# Fitting a minibinder to a bacterial HORMA domain protein

A valine on one helix of a bacterial HORMA domain-containing protein offers a binder a small hydrophobic foothold, with charged side chains and loops nearby. A 79-residue helical minibinder is modelled against this site.

Target sequence: MSTLVSVNTYTHSVTYVTDQMLRSLKYIIVNTGLNPENFVGEWSSYELAVKTWLQSRHLKKVVLEVVSPAGNLVTRTDFDIDYSYGDGEGSMWVDTDALKFAIAKFGIYPSSCTYNIKLLNSPGRPDVEGWGACTFLSTEGYIKQSLGTTIGTNSIGASASYWRKN

Starting binder: SLSEPIEELIRRLPPDKQRLYRQMLERIEEAYRSGRISREKYERIMREMERLLEEYAERAERGEDLEIYIRLWRMLLGQ

Predicted starting complex, target first:
Amino acid sequence: MSTLVSVNTYTHSVTYVTDQMLRSLKYIIVNTGLNPENFVGEWSSYELAVKTWLQSRHLKKVVLEVVSPAGNLVTRTDFDIDYSYGDGEGSMWVDTDALKFAIAKFGIYPSSCTYNIKLLNSPGRPDVEGWGACTFLSTEGYIKQSLGTTIGTNSIGASASYWRKN
Amino acid sequence: SLSEPIEELIRRLPPDKQRLYRQMLERIEEAYRSGRISREKYERIMREMERLLEEYAERAERGEDLEIYIRLWRMLLGQ
Repeated sequence: MSTLVSVNTYTHSVTYVTDQMLRSLKYIIVNTGLNPENFVGEWSSYELAVKTWLQSRHLKKVVLEVVSPAGNLVTRTDFDIDYSYGDGEGSMWVDTDALKFAIAKFGIYPSSCTYNIKLLNSPGRPDVEGWGACTFLSTEGYIKQSLGTTIGTNSIGASASYWRKN
Repeated sequence: SLSEPIEELIRRLPPDKQRLYRQMLERIEEAYRSGRISREKYERIMREMERLLEEYAERAERGEDLEIYIRLWRMLLGQ
């Protein structure tokens, strides 16, 4: 019985964090005036990748890069995964107010901006169709600001940060 | 004009949403002015935007407010 409860608890945490991660990305994309269609149209692909790599414990970071027409970083939002997270009795929660704070700093992006969502994994991650190697845009000259943990479960947490130039 | 009823509905939105939907209205108007969308498509989007914003509070109570924004983008980008 305890083994079955433990397995279900981790799988439930994976499902919850996957859903809240995608909802957090959607919330940021919509509320900063970016075109949501690339993200929403590929929802199943993002869901599969995040879920697979959380389940295998390889996902380290989910990154939203907002990009100028020149190909330079405008802002970046990171979600760092913590597999040692646990605050007790299996509560599952999300902090949307922290995201509102970041959105207030970003404002509404110019219509010419695009975005990429990049997933950083530890070595040995399972392959997921449609996903390959990528690199992050340079953050030289950017300042990183922590928002703290924004998604929590009894086994997995995600902490948000954003990067702005100054 | 078609924008006047929408501008009135936008003023009734929460402050953070007013900026968002004002920018969407500007995108639709600019797309029409620049010839990227036809008069027929422009009218269709504007009528739908008015209808969706009239329902904003009810949809927001159900957690469906982001879907309004997404639907307008889909209409703007679609055939």

All structures and outcomes here are computed predictions, not laboratory measurements.

At the start, binder helix 4 lies across that valine, Val30, and reaches from target Lys26 to Glu37. Binder helix 2 meets target Asn31, Gly33 and the loop around Ile108. Each variant makes one binder substitution in the best design so far and is compared with it.

## 1. Leu66Ile

Problem: Should Leu66Ile be avoided?

Solution: Not necessarily; predicted binding is about the same. Leu66, on helix 4, rests against target Lys26, Tyr27 and Val30. With isoleucine the binder adopts another pose, in which this residue only grazes target Ala133, so the tie does not show that both fit the same spot. Leucine stays.

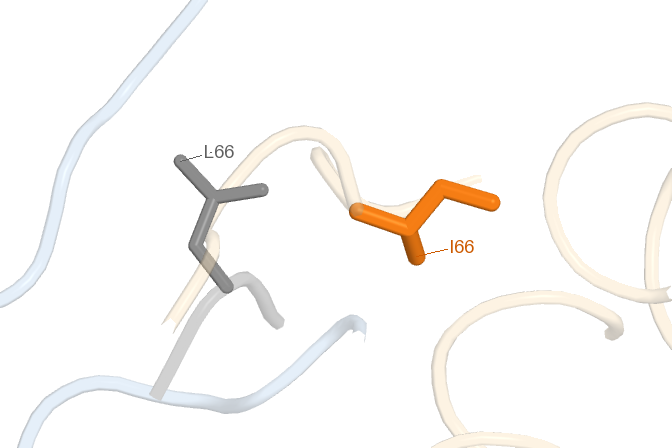
Leu66Ile with the old binder laid onto the new pose, old side chain gray and new orange; target residues, otherwise blue, are too distant to draw. The close-ups each come from a single predicted structure, whose polar contacts are dashed; a bond that most other predictions lack is treated as absent in the text.

## 2. Leu77Thr

Problem: Does Leu77Thr improve complementarity with the target?

Solution: Yes, predicted binding improves. Leucine at this helix 4 position only leans on target Glu37, while threonine adds a hydrogen bond, plausibly a better match for a carboxylate. Binder Tyr69 also gains contact with target Pro36, and binder Trp73 with Glu37. Thr77 is carried forward.

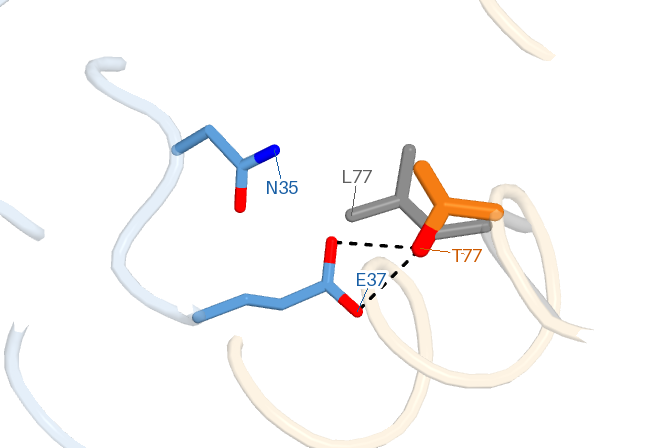
Leu77Thr beside target Asn35 and Glu37.

## 3. Tyr69Gln

Problem: Does Tyr69Gln strengthen or weaken the complex?

Solution: It greatly weakens the modelled complex. Tyr69, on helix 4, covers target Val30, Gly33 and Pro36 and hydrogen-bonds to the Gly33 backbone. With glutamine the binder cannot be placed reliably, perhaps because a polar amide is poor cover for this nonpolar patch.

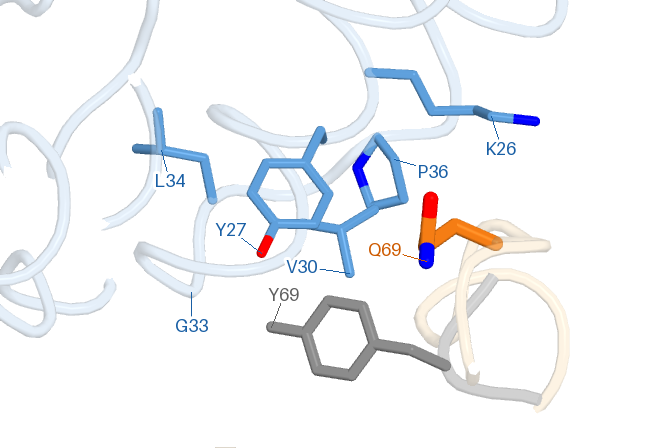
Tyr69Gln laid onto the earlier pose, near target Val30, Gly33 and Pro36.

## 4. Lys17Ser

Problem: Does Lys17Ser make a better, worse or equivalent binder?

Solution: A far worse one, by prediction. Lys17, on helix 2, donates a hydrogen bond to target Asn31. Serine is probably too short to reach that partner, and no dependable binding mode emerges.

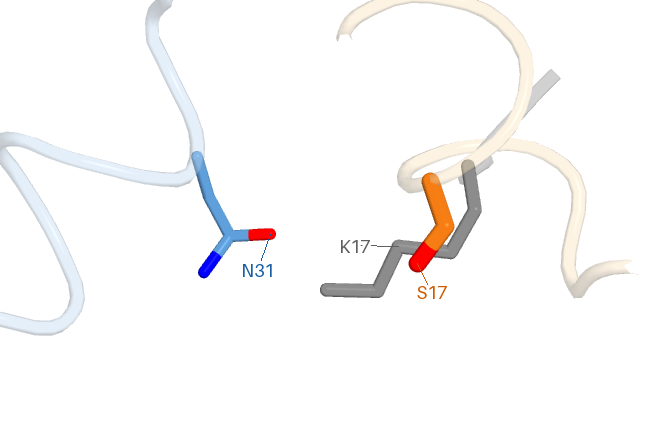
Lys17Ser laid onto the earlier pose, with target Asn31.

## 5. Trp73Ile

Problem: Is Trp73Ile harmful or helpful to the complex?

Solution: It is predicted to be very harmful. Trp73, on helix 4, spreads its rings over target Asn35, Pro36 and Glu37. Isoleucine is hydrophobic too, but presumably cannot replace that broad, flat surface, and the binder's placement becomes uncertain.

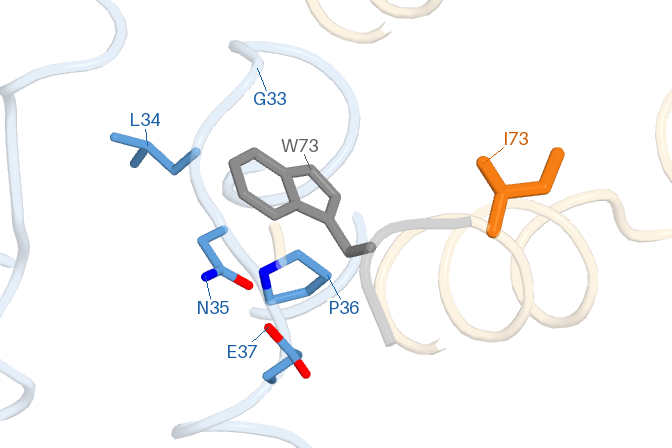
Trp73Ile laid onto the earlier pose, along target Gly33 to Glu37.

## 6. Glu67Asp

Problem: Should Glu67Asp be avoided?

Solution: Yes, computed binding drops. Glu67, on helix 4, forms a salt bridge with target Lys26. Aspartate keeps the charge but is one carbon shorter and hardly reaches the lysine, suggesting that length matters. Binder Ile70 also loses its packing against target Val30, as does binder Thr77 against Glu37.

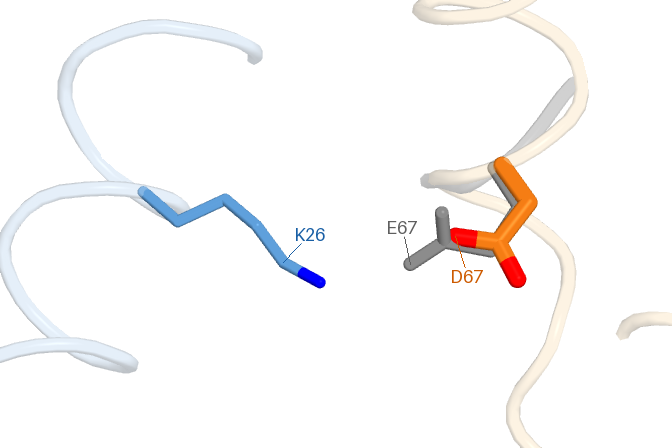
Glu67Asp with target Lys26.

## 7. Arg74Phe

Problem: Does Arg74Phe improve the fit at the interface?

Solution: No, predicted binding worsens. Arg74, on helix 4, lies against target Glu37. With phenylalanine the pose changes and the ring finds no lasting partner. A rigid, nonpolar group may be an awkward neighbour for that acidic residue.

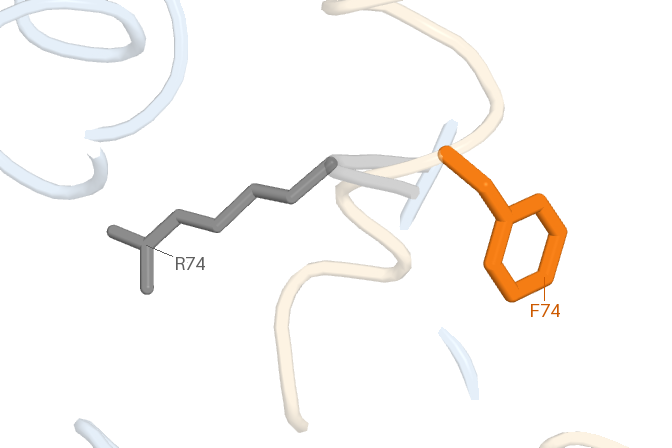
Arg74Phe with the old binder laid onto the new pose and no target residue close enough to draw.

## 8. Tyr69Leu

Problem: Does Tyr69Leu strengthen or weaken the complex?

Solution: It strengthens the modelled complex. Leucine keeps the contact with target Val30 but gives up those with Gly33 and Pro36, including the hydrogen bond, while binder Trp73 gains contact with target Leu34. Taken with the glutamine result, this suggests that position 69 needs hydrophobic packing more than a polar bond. Leu69 is carried forward.

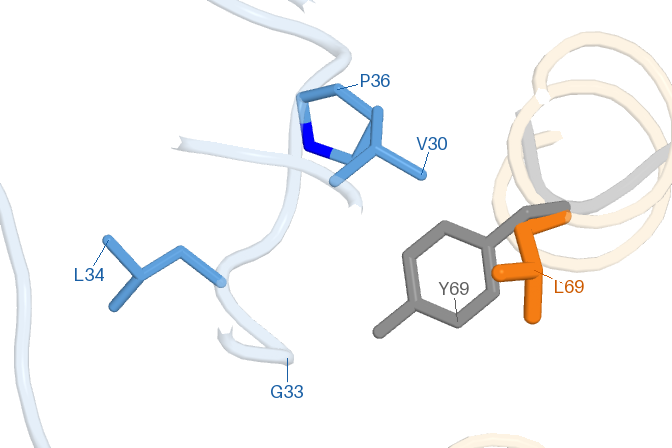
Tyr69Leu among target Val30, Gly33, Leu34 and Pro36.

## 9. Glu67Gly

Problem: Is the Glu67Gly variant better, worse or equivalent?

Solution: It is expected to bind far worse. Glycine removes the side chain that paired with target Lys26, and no convincing arrangement of the complex remains. Its flexibility may also loosen helix 4, which could explain a heavier loss than with aspartate.

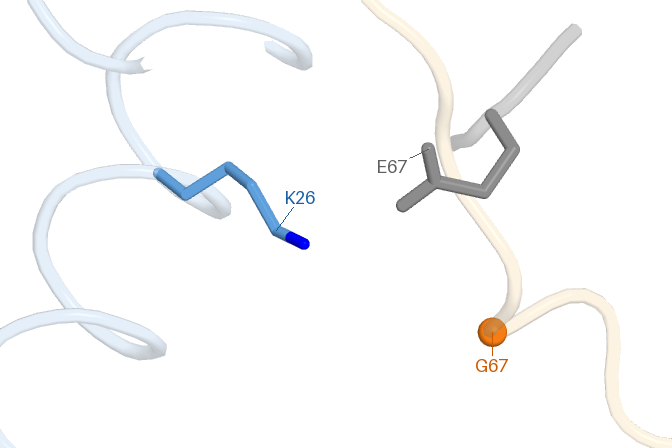
Glu67Gly laid onto the earlier pose, with target Lys26.

## 10. Leu66Val

Problem: Is Leu66Val harmful or helpful?

Solution: Very harmful to predicted binding. Leucine sits on target Tyr27 and Val30. With valine the binder relocates, and this residue meets target Lys118, Cys134, Thr135 and Phe136, forming a backbone-to-backbone hydrogen bond with Cys134. Valine and isoleucine both branch next to the backbone and both change the pose, so that shape may suit the original site poorly. The contacts do not explain why only valine is penalized.

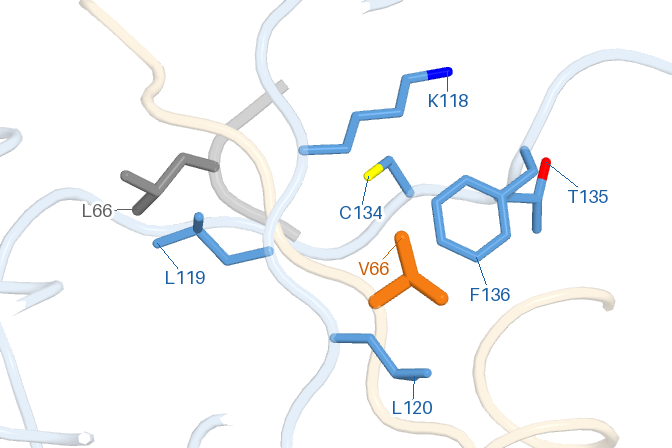
Leu66Val with the old binder laid onto the new pose, near target Lys118, Cys134, Thr135 and Phe136.

## 11. Glu54Arg

Problem: Should Glu54Arg be avoided?

Solution: Not necessarily; it is computed to be about neutral. Position 54 is on binder helix 3, and neither side chain keeps contact with the target, which is probably why reversing the charge matters little. Glutamate stays.

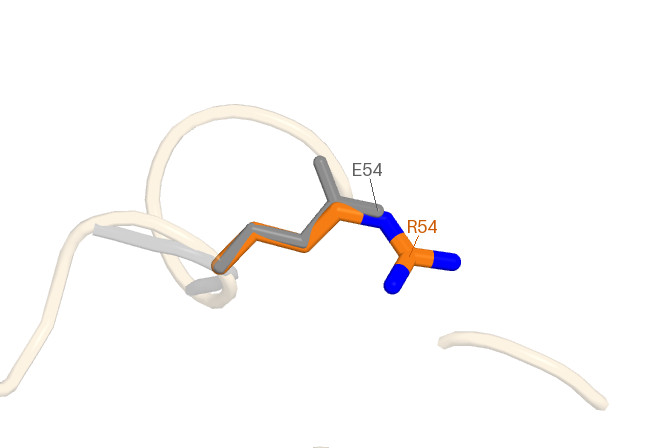
Glu54Arg, with no target residue near enough to draw.

## 12. Leu66Phe

Problem: Does Leu66Phe improve complementarity with the target?

Solution: No, modelled binding worsens sharply. Phenylalanine touches target Tyr27 and Val30 just as leucine does, but binder Ile70 loses contact with target Lys26. The larger ring may disturb the seating of helix 4, though so small a contact change hardly accounts for so large a loss.

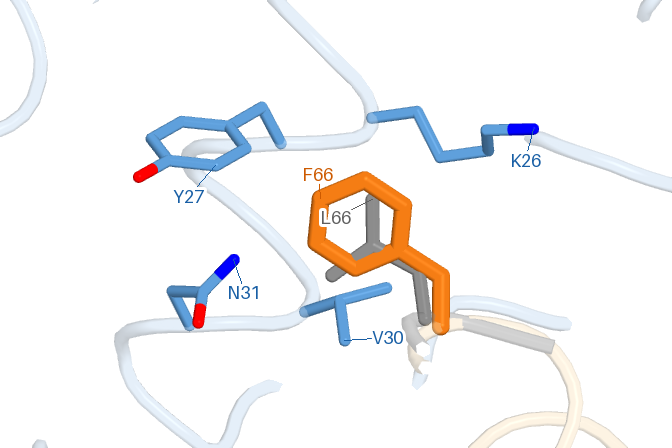
Leu66Phe beside target Lys26, Tyr27, Val30 and Asn31.

## 13. Leu20Tyr

Problem: Does Leu20Tyr strengthen or weaken the complex?

Solution: It is predicted to weaken it severely. Leu20, on helix 2, nestles against target Asn31 and Ile108. Tyrosine is longer and more rigid and may crowd this space; the binder is left without a well-defined position.

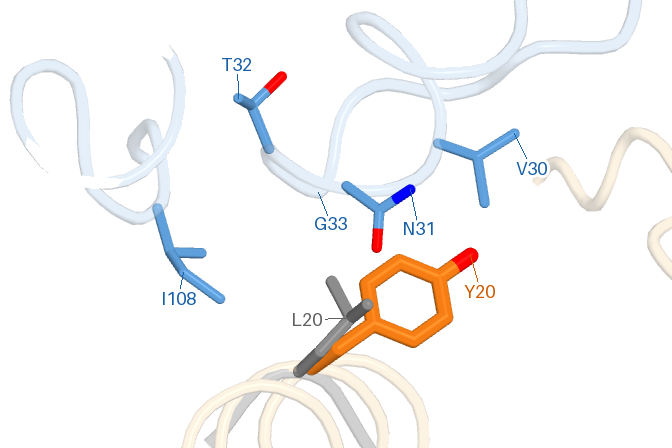
Leu20Tyr laid onto the earlier pose, near target Val30, Asn31 and Ile108.

## 14. Gln23Val

Problem: Does Gln23Val make a better, worse or equivalent binder?

Solution: A better one, by prediction. Gln23, on helix 2, hydrogen-bonds to the backbone of target Tyr109. Valine instead presses against target Ile108, and binder Arg27 picks up a bond to the Tyr109 backbone. The design thus appears to gain hydrophobic contact while the loop keeps a polar partner. Val23 is carried forward.

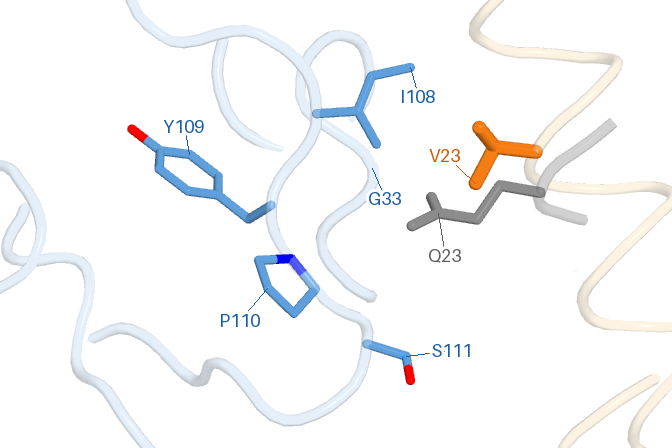
Gln23Val beside target Gly33 and Ile108 to Ser111.

## 15. Trp73Leu

Problem: Is Trp73Leu harmful or helpful?

Solution: Very harmful to the computed complex. Tryptophan now covers target Leu34, Asn35 and Pro36, and leucine yields no trustworthy pose. As with isoleucine, a smaller aliphatic group seems unable to span this loop.

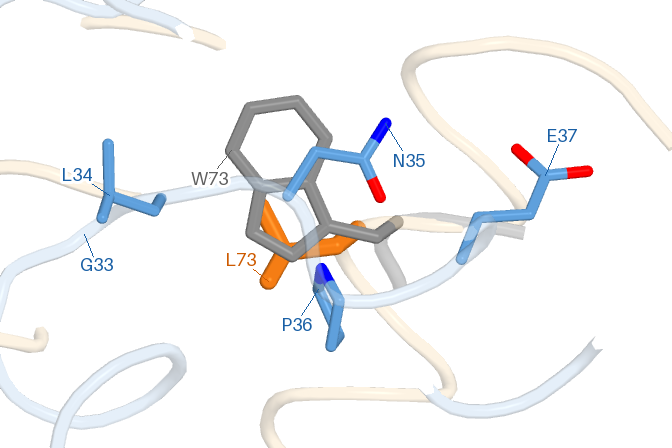
Trp73Leu with target Leu34, Asn35 and Pro36.

## 16. Lys17Leu

Problem: Should Lys17Leu be avoided?

Solution: Yes, predicted binding drops steeply. Leucine's side chain cannot make lysine's hydrogen bond to target Asn31, and where the binder sits becomes unclear. Together with serine, it suggests that this position needs both reach and a polar tip.

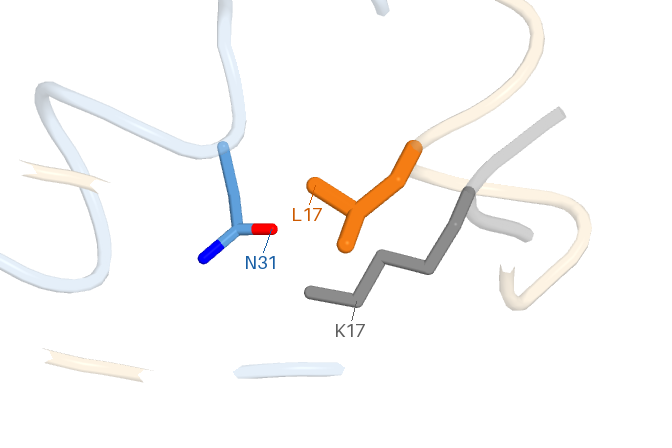
Lys17Leu laid onto the earlier pose, with target Asn31.

## 17. Arg74Ala

Problem: Does Arg74Ala improve the fit at the interface?

Solution: No, modelled binding is roughly unchanged. Arginine rests on target Glu37, which alanine only brushes. That contact appears dispensable, so the loss with phenylalanine more likely reflects the added ring than the missing arginine. Arg74 stays.

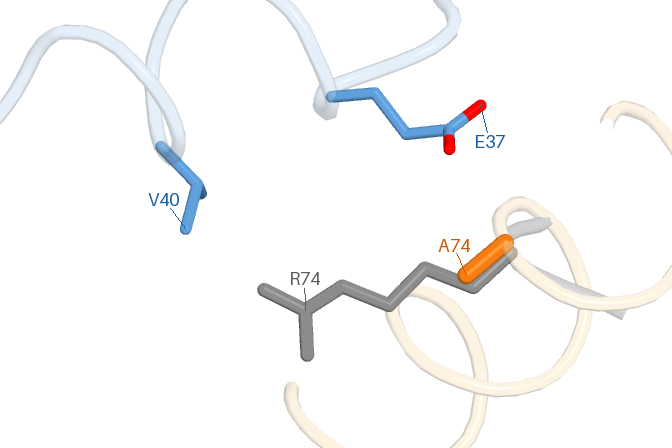
Arg74Ala near target Glu37 and Val40.

## What the target wants

The best design overall combines Gln23Val, Tyr69Leu and Leu77Thr. It has a confidently modelled interface and is predicted to bind far better than the start.

Final binder: SLSEPIEELIRRLPPDKQRLYRVMLERIEEAYRSGRISREKYERIMREMERLLEEYAERAERGEDLEILIRLWRMLTGQ

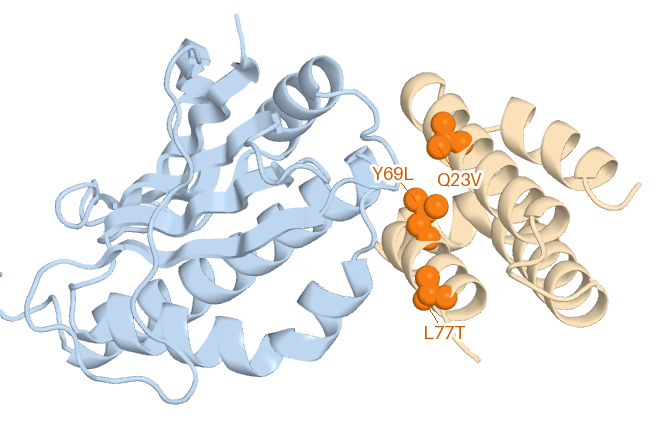
The final complex, target pale blue and binder pale orange, with the side chains from Gln23Val, Tyr69Leu and Leu77Thr as orange spheres.

On binder helix 4, the predictions favor aliphatic cover for target Val30, supplied by Leu66, Leu69 and the untested Ile70, and a broad Trp73 over the target loop from Leu34 to Pro36. Polar residues flank this strip. Thr77 hydrogen-bonds to target Glu37, and glutamate is preferred at 67, although its salt bridge to target Lys26 is not among the final design's modelled contacts.

On helix 2, they favor a long hydrogen-bond donor, Lys17, facing target Asn31, and modest hydrophobic side chains, Leu20 and Val23, against target Ile108. Binder Arg27, also untested, bonds to the target backbone at Gly33 and Tyr109.

Binder position 54 tolerates charge reversal, and 74 tolerates alanine. The predictions disfavor serine or leucine at 17, shorter side chains at 67, glutamine at 69, smaller aliphatic groups at 73, valine at 66, and the aromatic rings tried at 20, 66 and 74.